Client: My target is a winged helix-turn-helix DNA-binding domain from Gammaproteobacteria: MRNETINKALAHLPATRAELAERLGVKEAQARSIAKNLIDNRYAEEWGQAPTDKGVWTAVLHATGKVPV

My starting minibinder is: SLNLLEIKITDPDGSTRPAFVEGNTFIIKTSNGNEQEAKIVGAMIDDDKLYLIVEERGKGILIRVKVDKKDEDRVARRLRKAAAQ

Backbone model:
């Protein structure tokens, strides 16, 4: 994933995956892929939960402070 | 100050880790060793589970606090005192 894409995604955190999709203007499937990439590379991690509009509690992604090279 | 409280939280994946309360601030260390902070705004017990309620950059976040049921009321009162600071 390009550094520009990483930085854009991180600027919208903290967020659930649904919020990230909305804020980036992408499909939820793409937001899930972005979130996985951020977590796998330690740019983000999950703590805490927030409700979706359907009342389901879902994880909140937070930026770790790691900066892309 | 000497008012640093250590708590255990449950992450969304079910694992636990330490976090800290100092004044009205929730503090957690990321896997990178950096600190993240959020303002404590309350605590609640729902379905026999204790949650800390924090706010970060305008976003309300619920955090499951791992505590024995017998201690839930006492810990909830302590966390609510933190929220009032």

How does it sit?

Consultant: The structures and all changes in binding come from computation, not experiment. The binder's Pro12, Phe26, Ile28 and Gln36 gather around target Trp47. Binder Arg17 forms a salt bridge with target Glu45, while binder Thr30, Asn32 and Asn34 meet target Thr64.

Client: What does E56W do?

Consultant: Glu56, on binder strand 5, rests against target Pro14. The mutant ranks worse. Tryptophan keeps that contact, but binder Lys59 loses its own with the proline, perhaps through crowding.

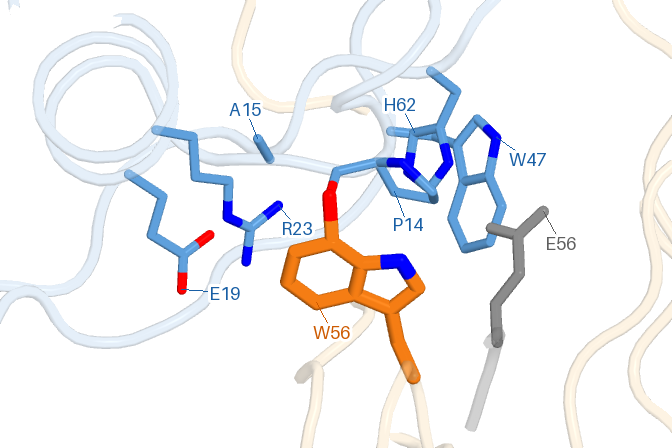
E56W near target Pro14 and His62, with the old side chain gray, the new orange and target residues blue. The close-ups each come from a single predicted structure, whose polar contacts are dashed; the description keeps to bonds found in a majority of the models.

Client: And E56Q, at the same proline contact?

Consultant: Predicted affinity holds steady, so the parent stays. Glutamine touches target Trp47 and hydrogen-bonds to target His62, without evident benefit.

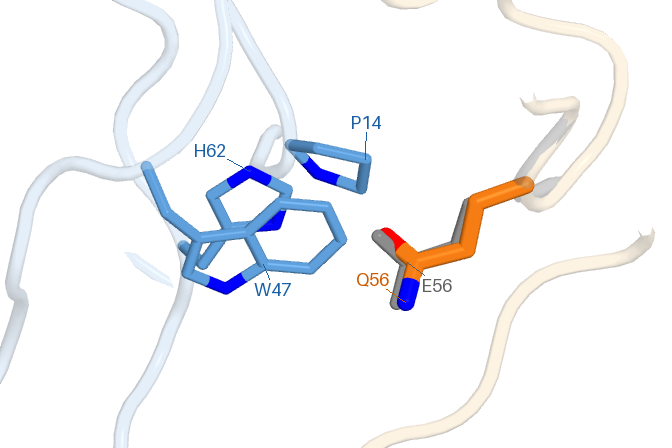
E56Q with target Pro14, Trp47 and His62.

Client: What about I28L+I61M?

Consultant: Ile28, on binder strand 3, touches target Trp47; Ile61, on strand 6, has no stable partner. This ranks better and becomes the parent. Leucine stays on the tryptophan, while methionine reaches target Pro14, Ala15 and Val60. Covering that hydrophobic patch plausibly helps, though neither mutation is isolated.

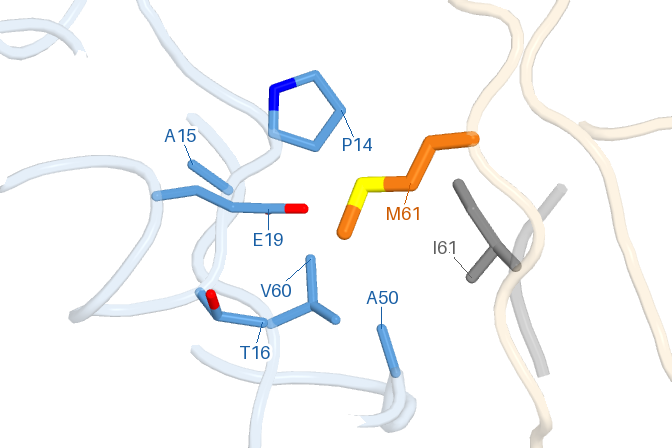
I61M by target Pro14, Ala15 and Val60, with the old binder overlaid on the new pose.

Client: How does L28I+N34E fare?

Consultant: Binder Leu28 contacts target Trp47, and Asn34, on binder strand 4, hydrogen-bonds to target Thr64's backbone. The ranking hardly moves, and neither mutation is kept. Isoleucine still meets the tryptophan and glutamate lies against target Gly65, apparently an even trade.

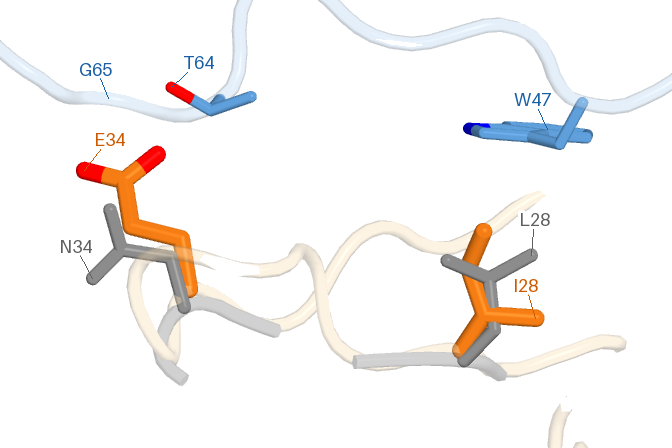
L28I+N34E with target Trp47, Thr64 and Gly65.

Client: And I63V+R64V, on strand 6?

Consultant: Binder Ile63 touches target Gly48 and Val60. Binder Arg64 hydrogen-bonds to target Gln49, including backbone to backbone, and leans on target Trp57. Predicted affinity is about level, so the parent stands. Val63 meets target Trp47 and Val64 only grazes the glutamine; a new salt bridge from binder Lys59 to target Glu19 may compensate.

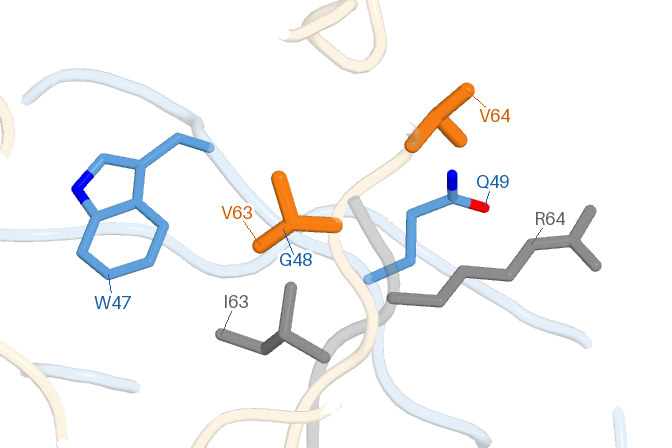
I63V+R64V by target Trp47, Gly48 and Gln49, overlaid in the new pose.

Client: What happens with F26N+N32F?

Consultant: Phe26, on binder strand 3, sits against target Trp47, and the binder's loop residue Asn32 against target Thr64. Predicted affinity decreases sharply. No reliable pose emerges, so blaming lost aromatic packing is only a guess.

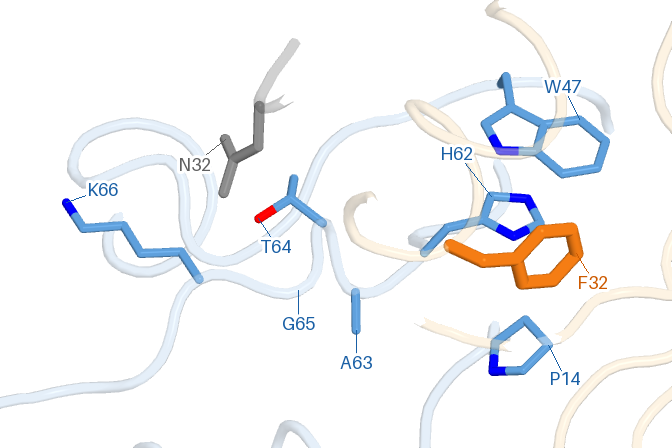
N32F, overlaid on the parent's pose, near target Thr64, Gly65 and Lys66.

Client: And F26V+R64D?

Consultant: These replace partners of target Trp47, Gln49 and Trp57. The mutant ranks worse. Neither new residue holds a contact, probably because both are too short, and either loss could matter.

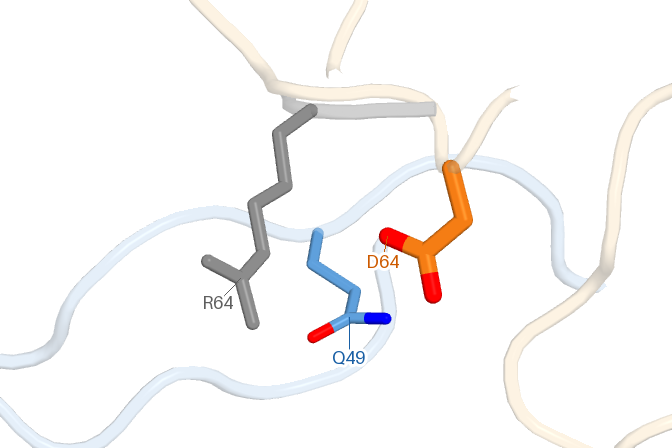
R64D beside target Gln49, overlaid in the new pose.

Client: What about E56D?

Consultant: In this parent, Glu56 touches target Pro14 and hydrogen-bonds to target His62. Predicted affinity increases, and the mutation is carried forward. Aspartate keeps only the proline contact, but binder Lys59 gains target His12 and a hydrogen bond to target Ala11's backbone, and binder Val54 meets target Trp47. The shorter side chain may let its neighbours settle closer.

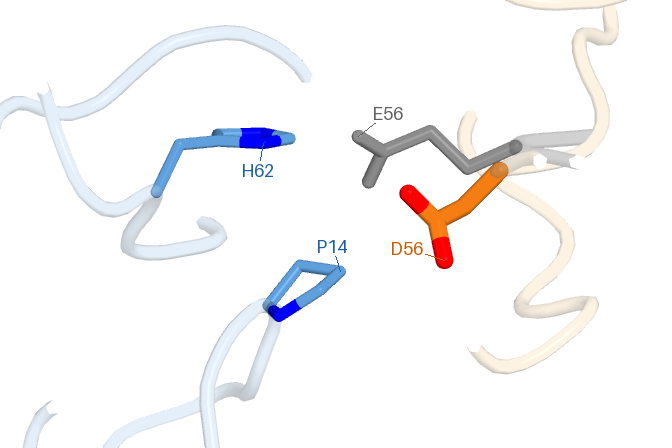
E56D with target Pro14 and His62.

Client: How about R17A+L28I?

Consultant: Arg17, on binder strand 2, pairs with target Glu45, and binder Leu28 touches target Trp47. This ranks far worse. The salt bridge disappears, and binder Gln36 and Val54 lose the tryptophan, though isoleucine keeps it. Since L28I is tolerated alongside N34E, the missing arginine is the likelier cause.

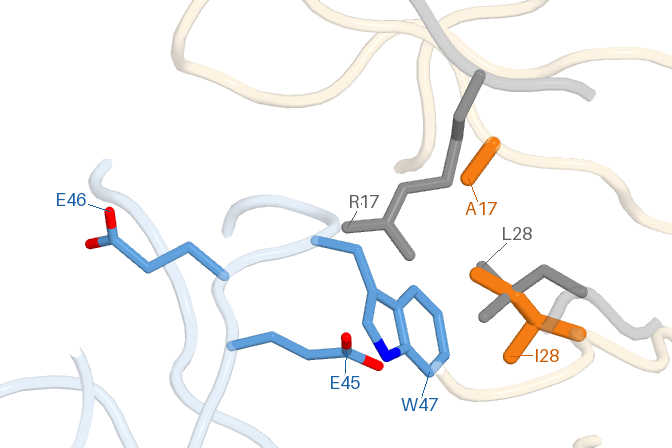
R17A+L28I with target Glu45, Glu46 and Trp47.

Client: And K59V+R64K?

Consultant: Lys59, in a binder loop, spans target Ala11 through Pro14, while binder Arg64 holds target Gln49 and Trp57. There is a large decrease in predicted affinity. Valine keeps only the proline and the new lysine finds no lasting partner, so both sites probably suffer.

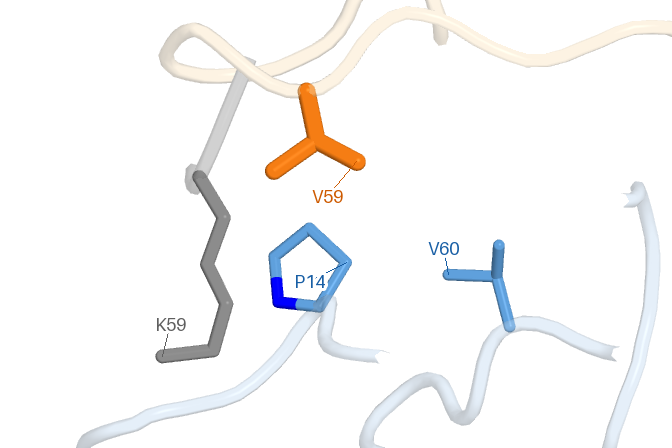
K59V by target Pro14 and Val60, overlaid in the new pose.

Client: What does F26Y do?

Consultant: It adds a hydroxyl to the ring lying against target Trp47. The mutant ranks much worse. Tyrosine still touches the tryptophan, so the contacts don't explain this; burying a polar group may be costly.

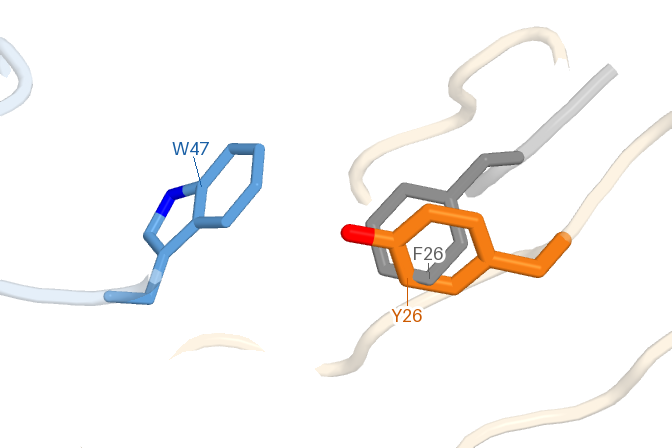
F26Y beside target Trp47.

Client: And R64K alone?

Consultant: Again, the arginine engages target Gln49 and Trp57. Predicted affinity decreases. Lysine retains the backbone pairing and the tryptophan but loses the other glutamine contacts, and binder Met44 leaves that tryptophan. Arginine's broad, flat tip seems to fit better.

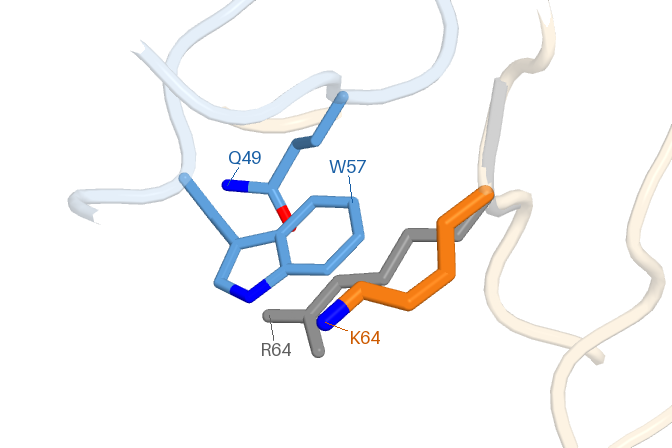
R64K with target Gln49 and Trp57.

Client: What about R17Y+K59E?

Consultant: Binder Arg17 bridges to target Glu45, and binder Lys59 bonds to target Ala11's backbone. This ranks far worse, with no dependable pose. Removing two positive charges near target Glu45 and Glu19 may spoil the electrostatic match.

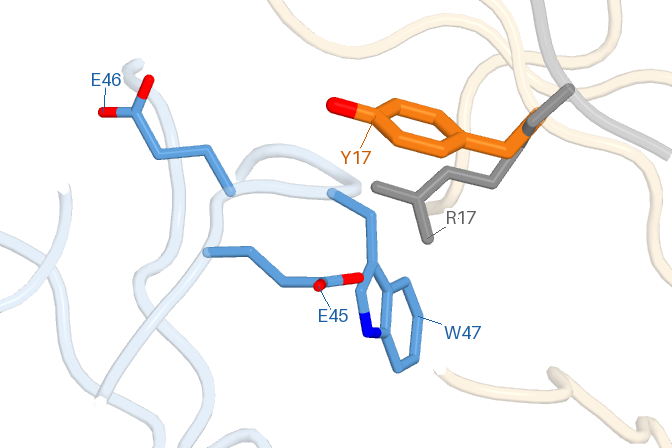
R17Y, overlaid on the parent's pose, near target Glu45, Glu46 and Trp47.

Client: And V54A+I63T?

Consultant: Val54, on binder strand 5, touches target Trp47; binder Ile63 now covers target Trp47, Gly48 and Val60. Predicted affinity decreases steeply. The pose is uncertain, but a smaller residue plus a more polar one would plausibly erode the hydrophobic surface around the tryptophan.

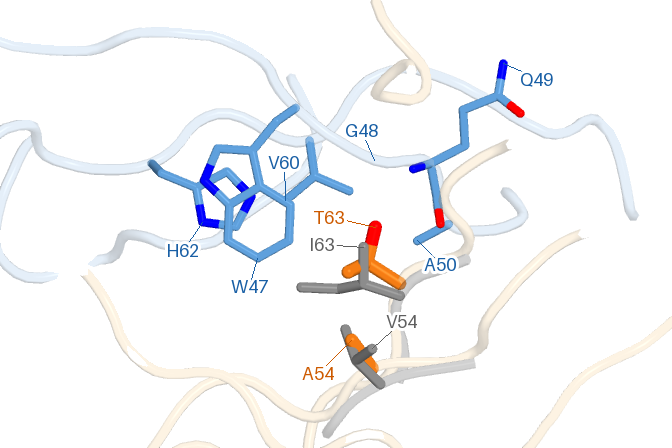
V54A+I63T, overlaid on the parent's pose, near target Trp47, Gly48 and Val60.

Client: How does N34F compare?

Consultant: Binder Asn34 hydrogen-bonds to target Thr64's backbone. The mutant roughly ties with the parent and isn't kept. Phenylalanine only brushes the threonine, suggesting that bond is dispensable.

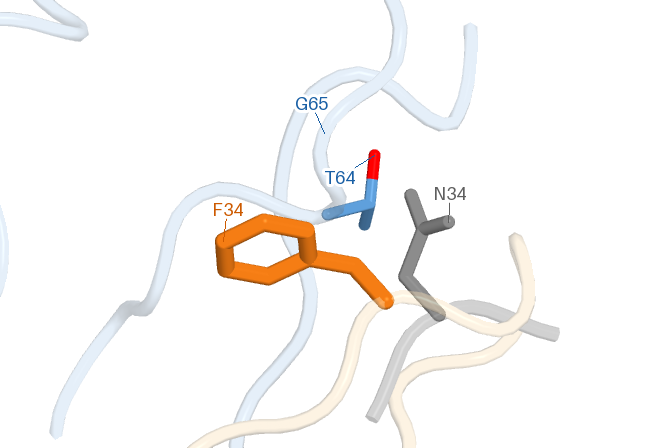
N34F with target Thr64 and Gly65.

Client: What about N32E+I53V?

Consultant: Binder Asn32 touches and hydrogen-bonds to target Thr64; Ile53, on binder strand 5, makes no consistent target contact. Predicted affinity increases, giving a new parent. Glutamate forms a salt bridge with target Arg42 and lies against target Thr64 and Lys66, while valine stays off the interface. Charge pairing is the likely gain, though I53V could contribute indirectly.

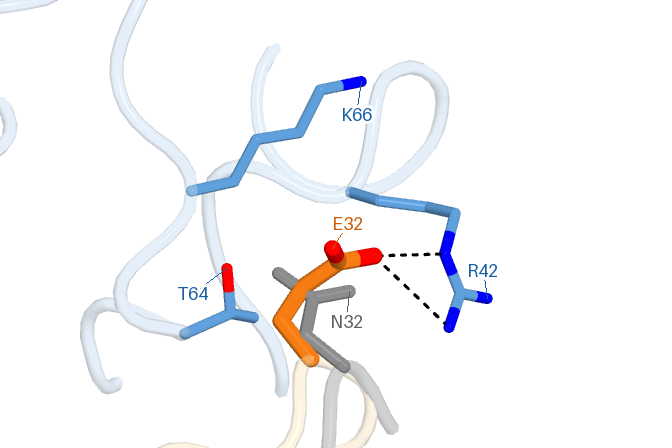
N32E with target Arg42, Thr64 and Lys66.

Client: And F26L+L28D?

Consultant: Both old residues press on target Trp47. The mutant ranks far worse and cannot be placed with confidence. A smaller side chain and a buried charge probably disrupt packing there.

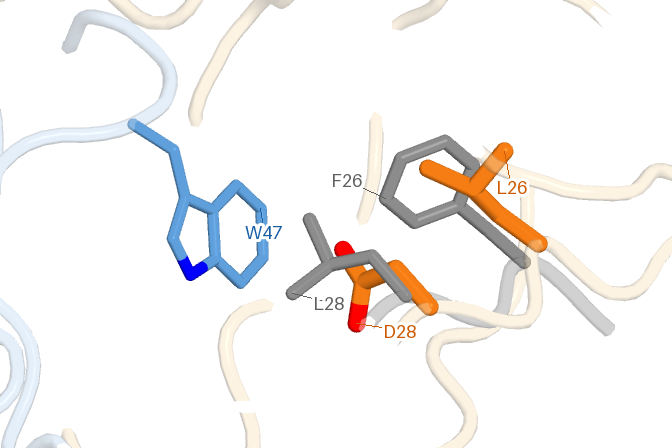
F26L+L28D, overlaid on the parent's pose, beside target Trp47.

Client: Which design comes out best?

Consultant: The one carrying I28L+N32E+I53V+E56D+I61M, which ranks far better than the start and has a confidently predicted interface: SLNLLEIKITDPDGSTRPAFVEGNTFILKTSEGNEQEAKIVGAMIDDDKLYLVVEDRGKGMLIRVKVDKKDEDRVARRLRKAAAQ

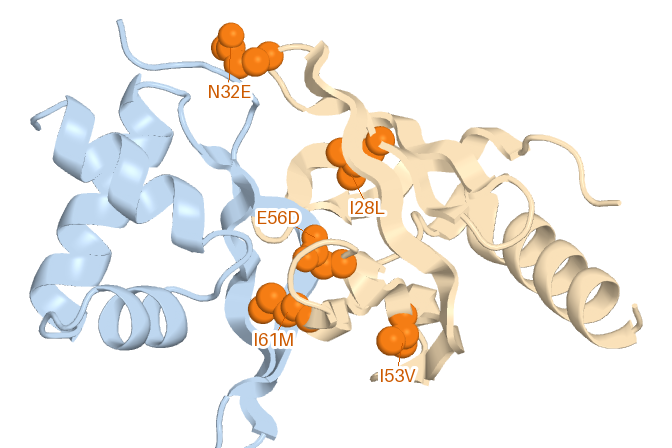
The final complex, with the target pale blue, the binder pale orange and side chains changed from the start as orange spheres.

Client: So what does this target want from a binder?

Consultant: The predictions favor a hydrophobic cradle for target Trp47, built from binder Pro12, Phe26, Leu28, Ile63 and Val65, with Gln36 supplying a hydrogen bond. Around it they favor complementary charges: binder Arg17 for target Glu45, and probably binder Glu32 for target Arg42.

Near target Pro14, the preferred binder combination is a short Asp56, a long Lys59 and a flexible, nonpolar Met61. At binder position 64, arginine suits target Gln49 and Trp57 better than lysine, although valine is tolerated alongside I63V. Binder position 34 is permissive.

They argue against polar groups in the cradle, even tyrosine's hydroxyl, and against a bulky ring at binder position 56. Replacing binder Arg17 or Lys59 also looks risky, though that evidence comes only from double mutants.